# Editing a minibinder against a nuclear transport factor 2 family protein

The target was a nuclear transport factor 2 family protein from Bacteroidota.

Target sequence: MATNTHLLKKISEEFAKGNLEFSRDYLADDVKWSILGNDTIIGKEQVLEVSKMLQLQSFPVITIKNVVSEGDFVIVESTGEAKTKNGKPYNQTYCDVFWFNNENLQEITTYLDTVLIKEALADS

Starting minibinder: NSSSSRRRSRRRRIYYIVYQLLFLPGYLSGNFSDEQVARARVAGNELLNAMASGEIPSPDSEEEDEDSEDYKKVEALLKKYGFTIDDFELQ

The two are predicted to dock like this:
């Protein structure tokens, strides 16, 4: 099956960077977002709300490191660079796995360093 | 227009509560038990659904809402699961 690989990569990259303006039109109504260590978020509007929460904290610009696609999957490796309240670096790494049904983003799985989050909170 | 500033501050507090419930329940306000963490995850999902449906305004809502009503809805939902606003760190 011929897949519009450029479009799928674009959707995935924009979602990973938090650009909801582009990505929202491609989210399936029953999309699932599983973030390691958390319950799965289900639903287009629920996914959009969580993405808004993550962006509103003035998180650093996400830097895309690698994008790989195969069939209906796209994998995006990225980093987000920030500082704690005490000015200590907080540099998270992400691996996002996107699965598409045609051009509809149906499943998102995010892997990140949960220990790093716990340590950043302890440095308050 | 000082009431607008207070409303934005309350939405930031609601946002932090939902974020803590969804992503940081094991670290919330100190030593939550495993049972409290489980209840926090359920509460967080219910709050998220309320924001997604518009029952509680999204943190980035541009429309002005009744200040105390939104906060009361959050307090009521937290109480349903055995929490208070004071259980969470607010920014």
């Amino acid at each position: 099956m011929a897949t519009n690989t450029h479009l799928l990569k674009k959707i995935s990259e924009e979602f990973a960077k938090g650009n909801l303006e582009f990505s929202r039109d491609y989210l399936a109504d029953d999309v699932k977002w599983s973030i390691l260590g958390n319950d799965t978020i289900i639903g287009k509007e629920q996914v959009l709300e969580v993405s808004k929460m993550l962006q509103l904290q003035s998180f650093p610009v996400i830097t895309i490191k690698n994008v790989v696609s195969e069939g209906d999957f796209v994998i995006v490796e990225s980093t987000g660079e920030a500082k704690t309240k005490n000015g200590k670096p907080y540099n998270q790494t992400y691996c996002d796995v996107f699965w598409f049904n045609n051009e509809n983003l149906q499943e998102i799985t995010t892997y990140l360093d949960t220990v790093l989050i716990k340590e950043a909170l302890a440095d308050s | 227009n000082s009431s607008s500033s207070r409303r934005r501050s309350r939405r930031r507090r609601i946002y932090y509560i939902v974020y803590q419930l969804l992503f940081l329940p094991g670290y919330l306000s100190g030593n939550f038990s495993d049972e409290q963490v489980a209840r926090a995850r359920v509460a967080g999902n219910e709050l998220l659904n309320a924001m997604a449906s518009g029952e509680i305004p999204s943190p980035d809502s541009e429309e002005e809402d009744e200040d105390s009503e939104d906060y009361k809805k959050v307090e009521a939902l937290l109480k349903k699961y055995g929490f208070t606003i004071d259980d969470f760190e607010l920014q």

All structures and outcomes described here were predicted by computation, and none was measured in the laboratory.

## Round 1: Asn45Ser, Met51Arg and Asp60Ile

With Asn45Ser, Met51Arg and Asp60Ile, computed binding fell sharply, and no reliable complex emerged. In the starting design, which served as the template, Met51 in the binder's third helix lay against target Glu49 and Met53, and loop residue Asp60 formed a salt bridge with target Lys52. Asn45 only grazed target Asp39. Replacing a greasy side chain with a charge and removing the salt bridge could both have contributed.

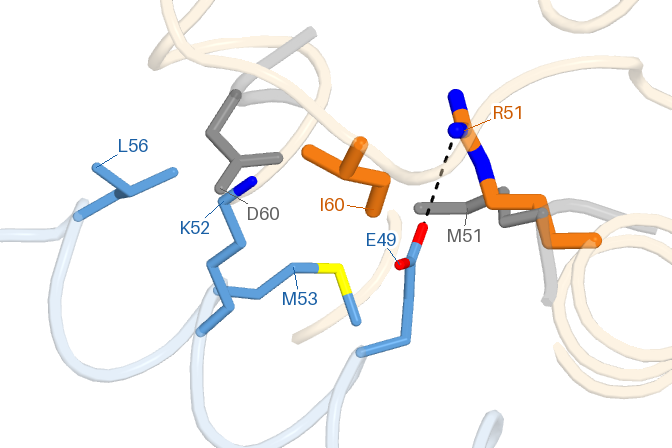
Met51Arg and Asp60Ile near target Glu49, Lys52, Met53 and Leu56, with old side chains gray, new ones orange and target residues blue. In every panel, a dashed line is a polar contact in that particular model; some don't hold up in repeat predictions, and the text doesn't count them.

## Round 2: Phe23Tyr and Met51His

Phe23Tyr and Met51His lowered computed binding. Phe23, in the binder's first helix, had nestled against target Ile35, Asn38 and Val50, whereas tyrosine only brushed Asn38. His51 kept target Glu49 but lost Met53. The binder also shifted, giving up contacts at Val18, Arg41 and Asp60. Both edits added polarity, which may have suited these largely nonpolar patches poorly.

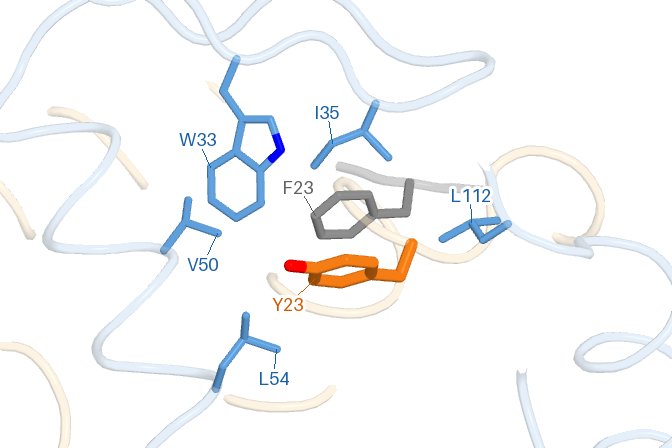
Phe23Tyr near target Trp33, Ile35, Val50 and Leu54, with the old binder overlaid on the new pose.

## Round 3: Arg41Tyr and Asp60Gln

The pair Arg41Tyr and Asp60Gln sent computed binding far down and left the binder's placement uncertain. Arg41, in its third helix, had rested against target Asp39, while Asp60 had paired with target Lys52. Both replacements were neutral, so lost charge complementarity was a plausible cause.

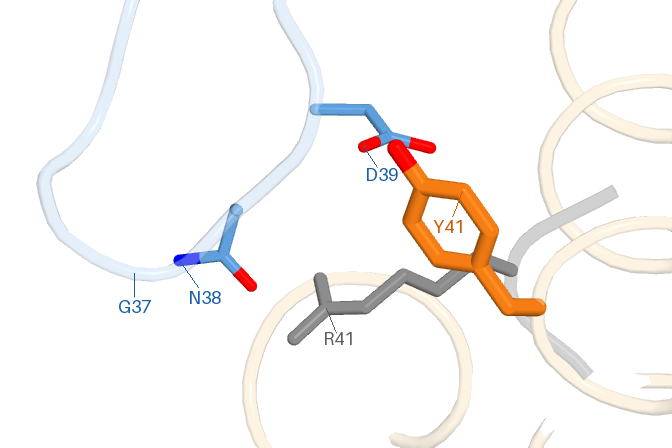
Arg41Tyr near target Gly37, Asn38 and Asp39, with the variant overlaid on the earlier pose.

## Round 4: Phe23Tyr and Leu24Met

Computed binding went down with Phe23Tyr and Leu24Met. Tyr23 retained target Asn38 and Val50 but lost Ile35, and binder Arg41 left target Asp39. Met24, in a binder loop, reached target Leu121, although leucine had made no consistent contact. That gain apparently did not offset the losses.

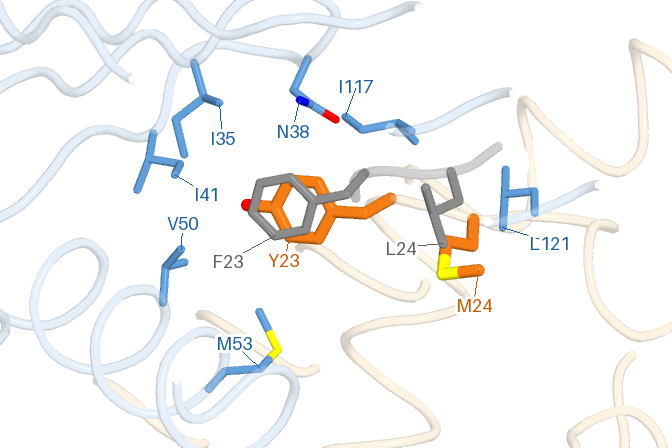
Phe23Tyr and Leu24Met near target Ile35, Asn38, Val50 and Leu121.

## Round 5: Leu24Gln and Arg41Lys

Leu24Gln and Arg41Lys left computed binding about level, and the template stayed in place. Gln24 gained a contact with target Leu121, while Lys41 kept the positive charge but only skimmed target Asp39. The effects may have cancelled, or both may have been small.

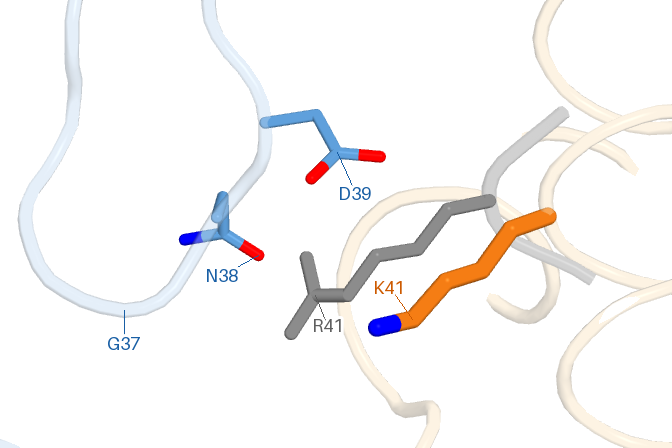
Arg41Lys beside target Gly37, Asn38 and Asp39.

## Round 6: Tyr16Arg and Pro59Ile

Tyr16Arg and Pro59Ile raised computed binding greatly, and this design became the template. Position 16, in the binder's first helix, only grazed target Gln57 before and after. In the loop, Pro59 had hardly reached target Leu56, but isoleucine settled against it. Binder Ser58 gained a hydrogen bond to target Lys52, and Asp60 kept its salt bridge there despite looser packing. The new hydrophobic contact offered the clearest explanation, although neither edit was tested alone.

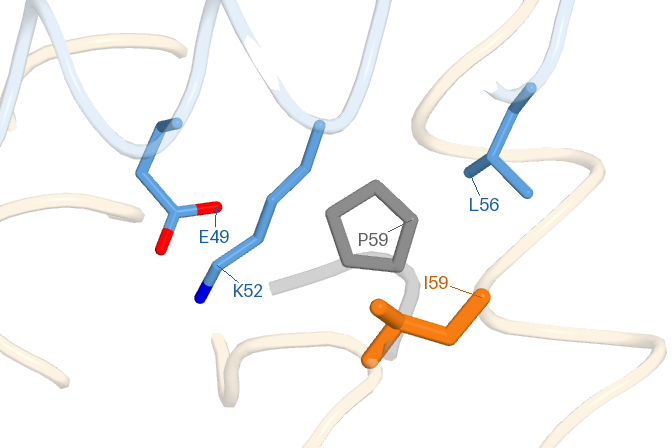
Pro59Ile near target Glu49, Lys52 and Leu56.

## Round 7: Asp60Thr and Glu89Lys

After Asp60Thr and Glu89Lys, computed binding declined. Neutral threonine could not keep the salt bridge to target Lys52, and binder Ser58 lost its hydrogen bond to the same lysine. Position 89, in a loop near the binder's end, remained at the fringe, close to target Ser124. The weakened hold on Lys52 seemed the likelier cause.

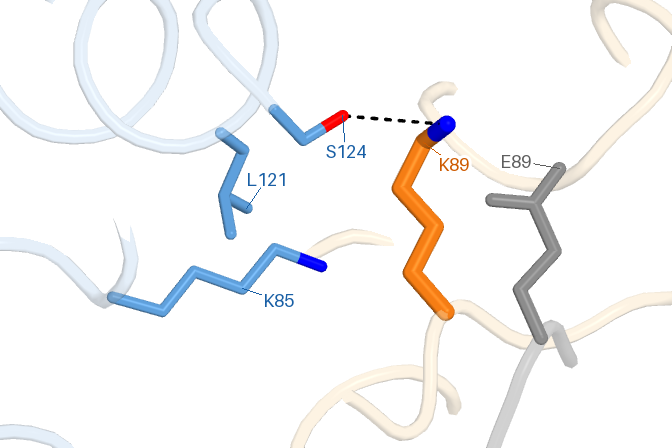
Glu89Lys near target Lys85, Leu121 and Ser124.

## Round 8: Val18Ile, Phe23Leu and Leu24Thr

Combining Val18Ile, Phe23Leu and Leu24Thr brought a steep drop in computed binding. Although larger than valine, Ile18 in the first helix made poorer contact with target Met53. Leu23 kept target Val50 and Leu54 and formed a backbone hydrogen bond with Asn38, but lost Ile35. Thr24 added target Ile117 alongside Leu121. Binder Tyr15 lost its hydrogen bond to target Glu49 and its contacts with Lys52 and Met53, suggesting a poorer fit of the first helix despite gains at Leu48 and Ile59.

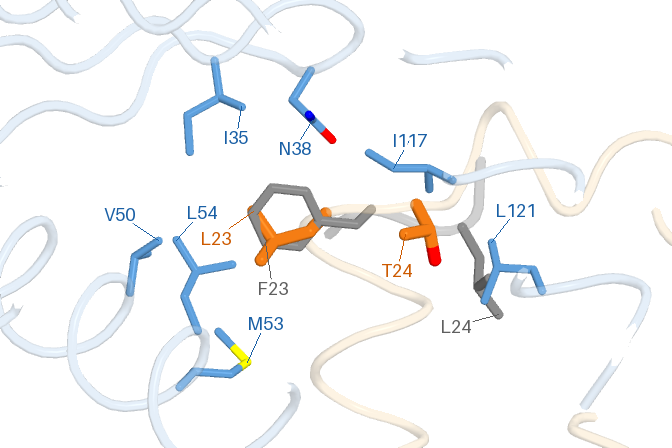
Phe23Leu and Leu24Thr near target Ile35, Asn38, Val50, Leu54, Ile117 and Leu121.

## Round 9: Tyr19Thr, Met51His and Ile59Leu

Tyr19Thr, Met51His and Ile59Leu cut computed binding severely, with no dependable arrangement of the two chains. In the template, Tyr19 of the first helix lay against target Leu54 and Gln57, Met51 against Glu49 and Met53, and Ile59 against Leu56. Threonine probably lacked the ring's reach, but the other edits could also have mattered.

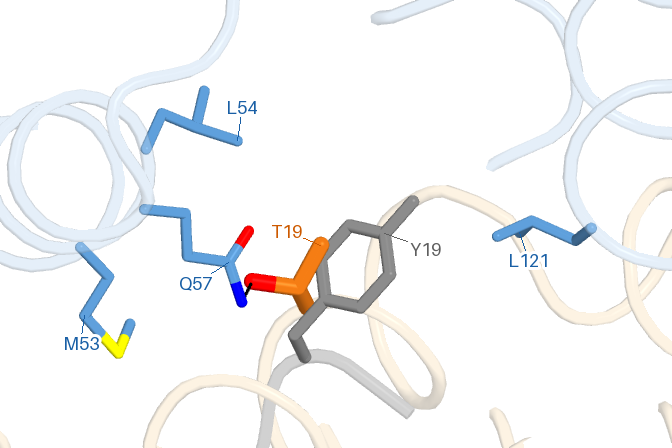
Tyr19Thr near target Met53, Leu54, Gln57 and Leu121.

## Round 10: Tyr15Phe, Tyr19Asn and Leu48Ile

Computed binding fell a long way with Tyr15Phe, Tyr19Asn and Leu48Ile. Lacking a hydroxyl, Phe15 lost the hydrogen bond to target Glu49, and it traded Lys52 for Gln57. Asn19 hydrogen-bonded to target Gln57 but no longer covered Leu54. Ile48, in the third helix, preserved the contacts with target Gln46 and Val50. Binder Tyr27 and Leu28 also lost contacts. The new interactions, including some elsewhere, seemed a poor exchange for those of the tyrosines.

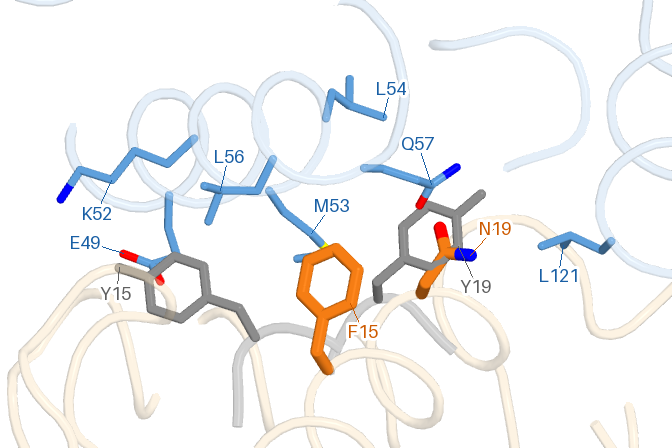
Tyr15Phe and Tyr19Asn near target Glu49, Lys52, Met53, Leu54, Leu56 and Gln57.

## Round 11: Tyr15Phe and Val18Leu

Tyr15Phe together with Val18Leu reduced computed binding. Phe15 kept only target Met53, losing Lys52, Leu56 and the hydrogen bond to Glu49. Leu18 still met Met53, and binder Phe23 now did too. The missing hydroxyl may have loosened the ring, although extra bulk at position 18 could also have displaced it.

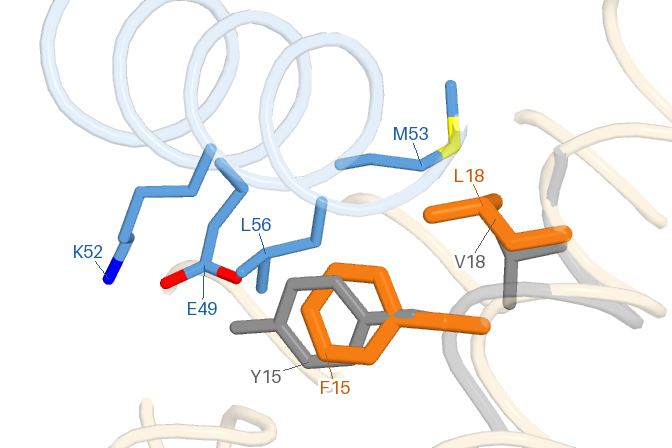
Tyr15Phe and Val18Leu near target Glu49, Lys52, Met53 and Leu56.

## Round 12: Arg41Phe and Ser58Gln

With Arg41Phe and Ser58Gln, computed binding plunged, and the complex could not be modelled with confidence. The template's Arg41 had formed a salt bridge with target Asp39, which phenylalanine could not replace. Ser58 had hydrogen-bonded to target Glu49 and Lys52, and the longer glutamine may not have fitted that geometry.

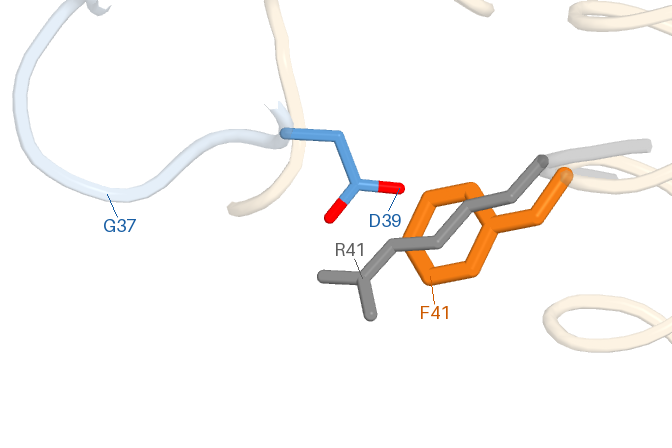
Arg41Phe near target Gly37 and Asp39, with the variant overlaid on the earlier pose.

## Round 13: Val18Ala, Leu24Gln and Lys72Arg

Computed binding went up with Val18Ala, Leu24Gln and Lys72Arg, and all three were carried into a new template. Ala18 still touched target Met53, and Gln24 still touched Leu121. Position 72, in the fourth helix, made no lasting target contact in either form. Binder Phe23 gained target Met53 and Glu89 formed a salt bridge with target Lys85, while Tyr27 and Leu28 lost contacts. Alanine may have let the first helix sit more comfortably around Met53, but its effect was not isolated.

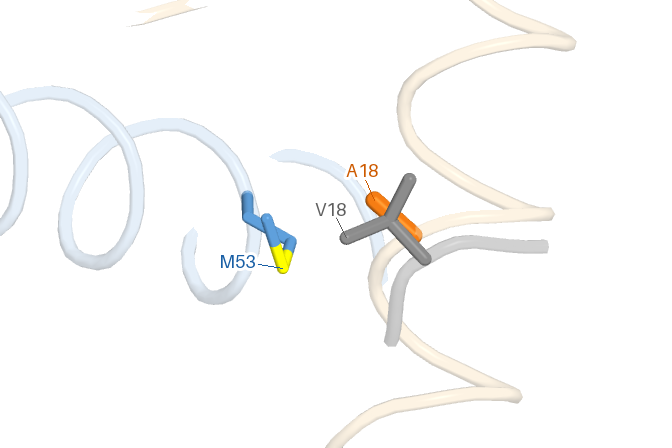
Val18Ala beside target Met53.

## Round 14: Phe23Tyr, Leu48Phe and Ile59Pro

Phe23Tyr, Leu48Phe and Ile59Pro drove computed binding far below the template's, leaving no trustworthy pose. Phe23 had been surrounded by target Ile35, Asn38, Val50, Met53 and Leu54, and Leu48 also bordered Val50. Enlarging both may have crowded that patch, while proline probably gave up isoleucine's contact with target Leu56.

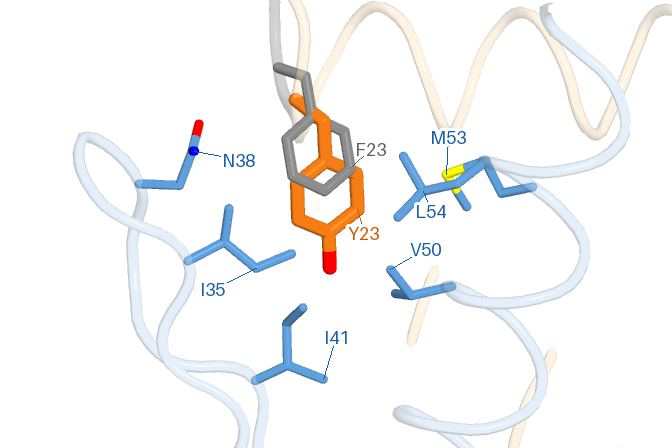
Phe23Tyr near target Ile35, Asn38, Val50, Met53 and Leu54, with the variant overlaid on the earlier pose.

## Round 15: Arg12Lys, Gln24Glu and Glu89Met

Arg12Lys, Gln24Glu and Glu89Met made little difference to computed binding and were not retained. Lys12, in the first helix, met target Leu56 more fully than arginine had, and Glu24 maintained the contact with target Leu121. Met89 gave up the salt bridge to target Lys85, suggesting that this pairing was dispensable or that its loss was offset.

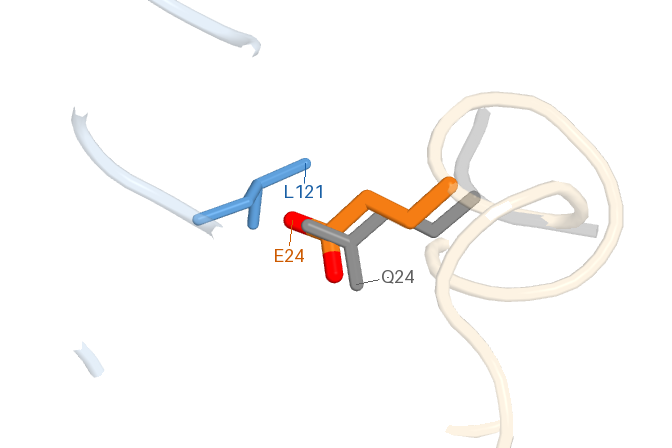
Gln24Glu beside target Leu121.

## Round 16: Phe23Ser, Leu48Gln and Ala52Ser

A large fall in computed binding followed Phe23Ser, Leu48Gln and Ala52Ser, and no convincing complex was predicted. Phe23 and Leu48 had covered target Val50 and its surroundings, while Ala52, in the third helix, had sat against target Glu45 and Gln46. Making all three polar, and removing the ring, probably stripped away much of the hydrophobic contact.

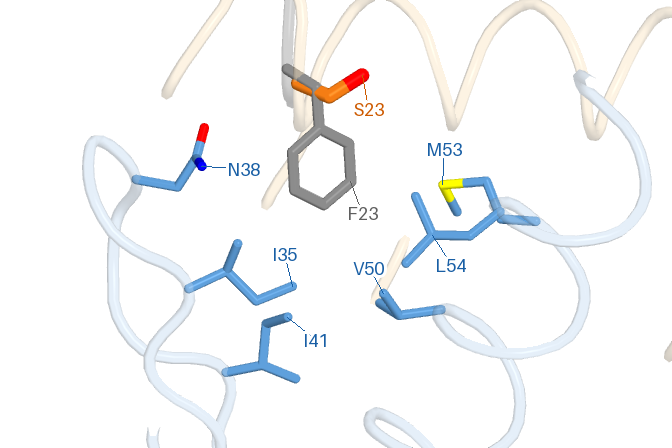
Phe23Ser near target Ile35, Asn38, Val50, Met53 and Leu54, with the variant overlaid on the earlier pose.

## Round 17: Tyr15His, Tyr27Glu and Ile59Val

Under Tyr15His, Tyr27Glu and Ile59Val, computed binding decreased. His15 stayed against target Met53 and Leu56 but lost Lys52 and the hydrogen bond to Glu49, although binder Ser58 gained one to that glutamate. Position 27, in the second helix, remained peripheral, and Val59 still reached target Leu56. The shorter reach of histidine was the most apparent deficit.

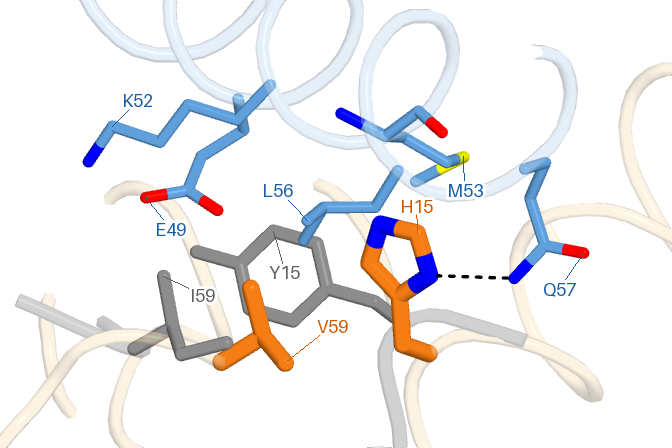
Tyr15His and Ile59Val near target Glu49, Lys52, Met53 and Leu56.

## Round 18: Tyr15His, Gln24Tyr and Asp60Asn

Tyr15His, Gln24Tyr and Asp60Asn took computed binding down. His15 retained only target Leu56, and neutral Asn60 lost hold of target Lys52. Tyr24 kept target Leu121. Binder Tyr19 and Phe23 came away from target Met53, and Glu89 lost its salt bridge. New contacts from binder Tyr27 to target Leu36, Asn38 and Ile117 apparently could not compensate.

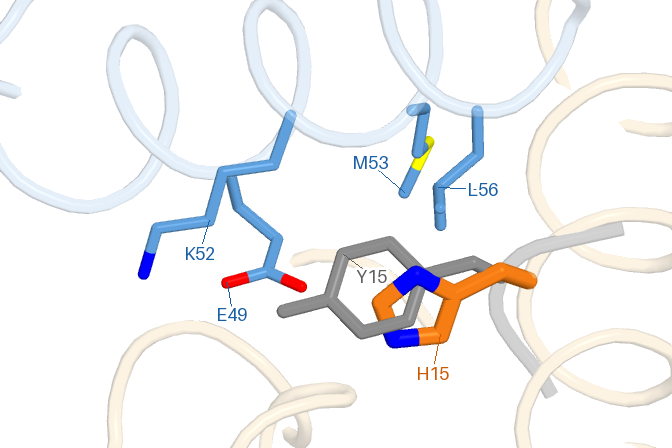
Tyr15His near target Glu49, Lys52, Met53 and Leu56.

## What the predictions favored

The best design came from round 13 and carried Tyr16Arg, Val18Ala, Leu24Gln, Pro59Ile and Lys72Arg. Its computed binding was far above that of the starting design, and its interface was predicted with confidence.

Final minibinder: NSSSSRRRSRRRRIYRIAYQLLFQPGYLSGNFSDEQVARARVAGNELLNAMASGEIPSIDSEEEDEDSEDYRKVEALLKKYGFTIDDFELQ

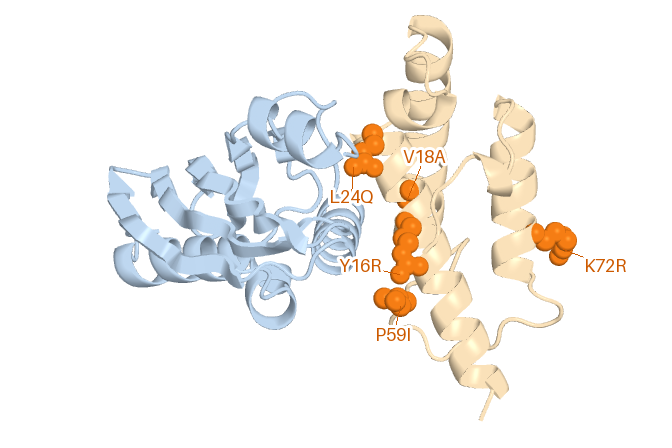
The final complex, with the target pale blue, the binder pale orange and side chains that differ from the start shown as orange spheres.

The predictions favored nonpolar cover for the target's helical stretch around Val50, Met53, Leu54 and Leu56. Binder Phe23 filled the patch extending to Ile35, supported by Tyr19, Leu22 and Leu48, with a small residue at position 18 and isoleucine at 59. Met51 and Ala52 lay against target Glu49 and Glu45, respectively. Tyrosine suited position 15, combining a ring against Met53 with a hydroxyl for Glu49.

Around this core, the favored polar partners were Asp60 and Ser58 for target Lys52, Asn49 for target Gln46, and probably a positive residue at 41 near target Asp39. Position 24 appeared more tolerant, accepting leucine, glutamine or glutamate.

Because edits always came in groups, individual effects remained inferences. With that caution, the predictions argued against replacing Tyr15, Tyr19 or Phe23, even with similar residues, and against enlarging position 18, putting polar residues at 51, placing aromatic rings at 41 or removing the negative charge at 60.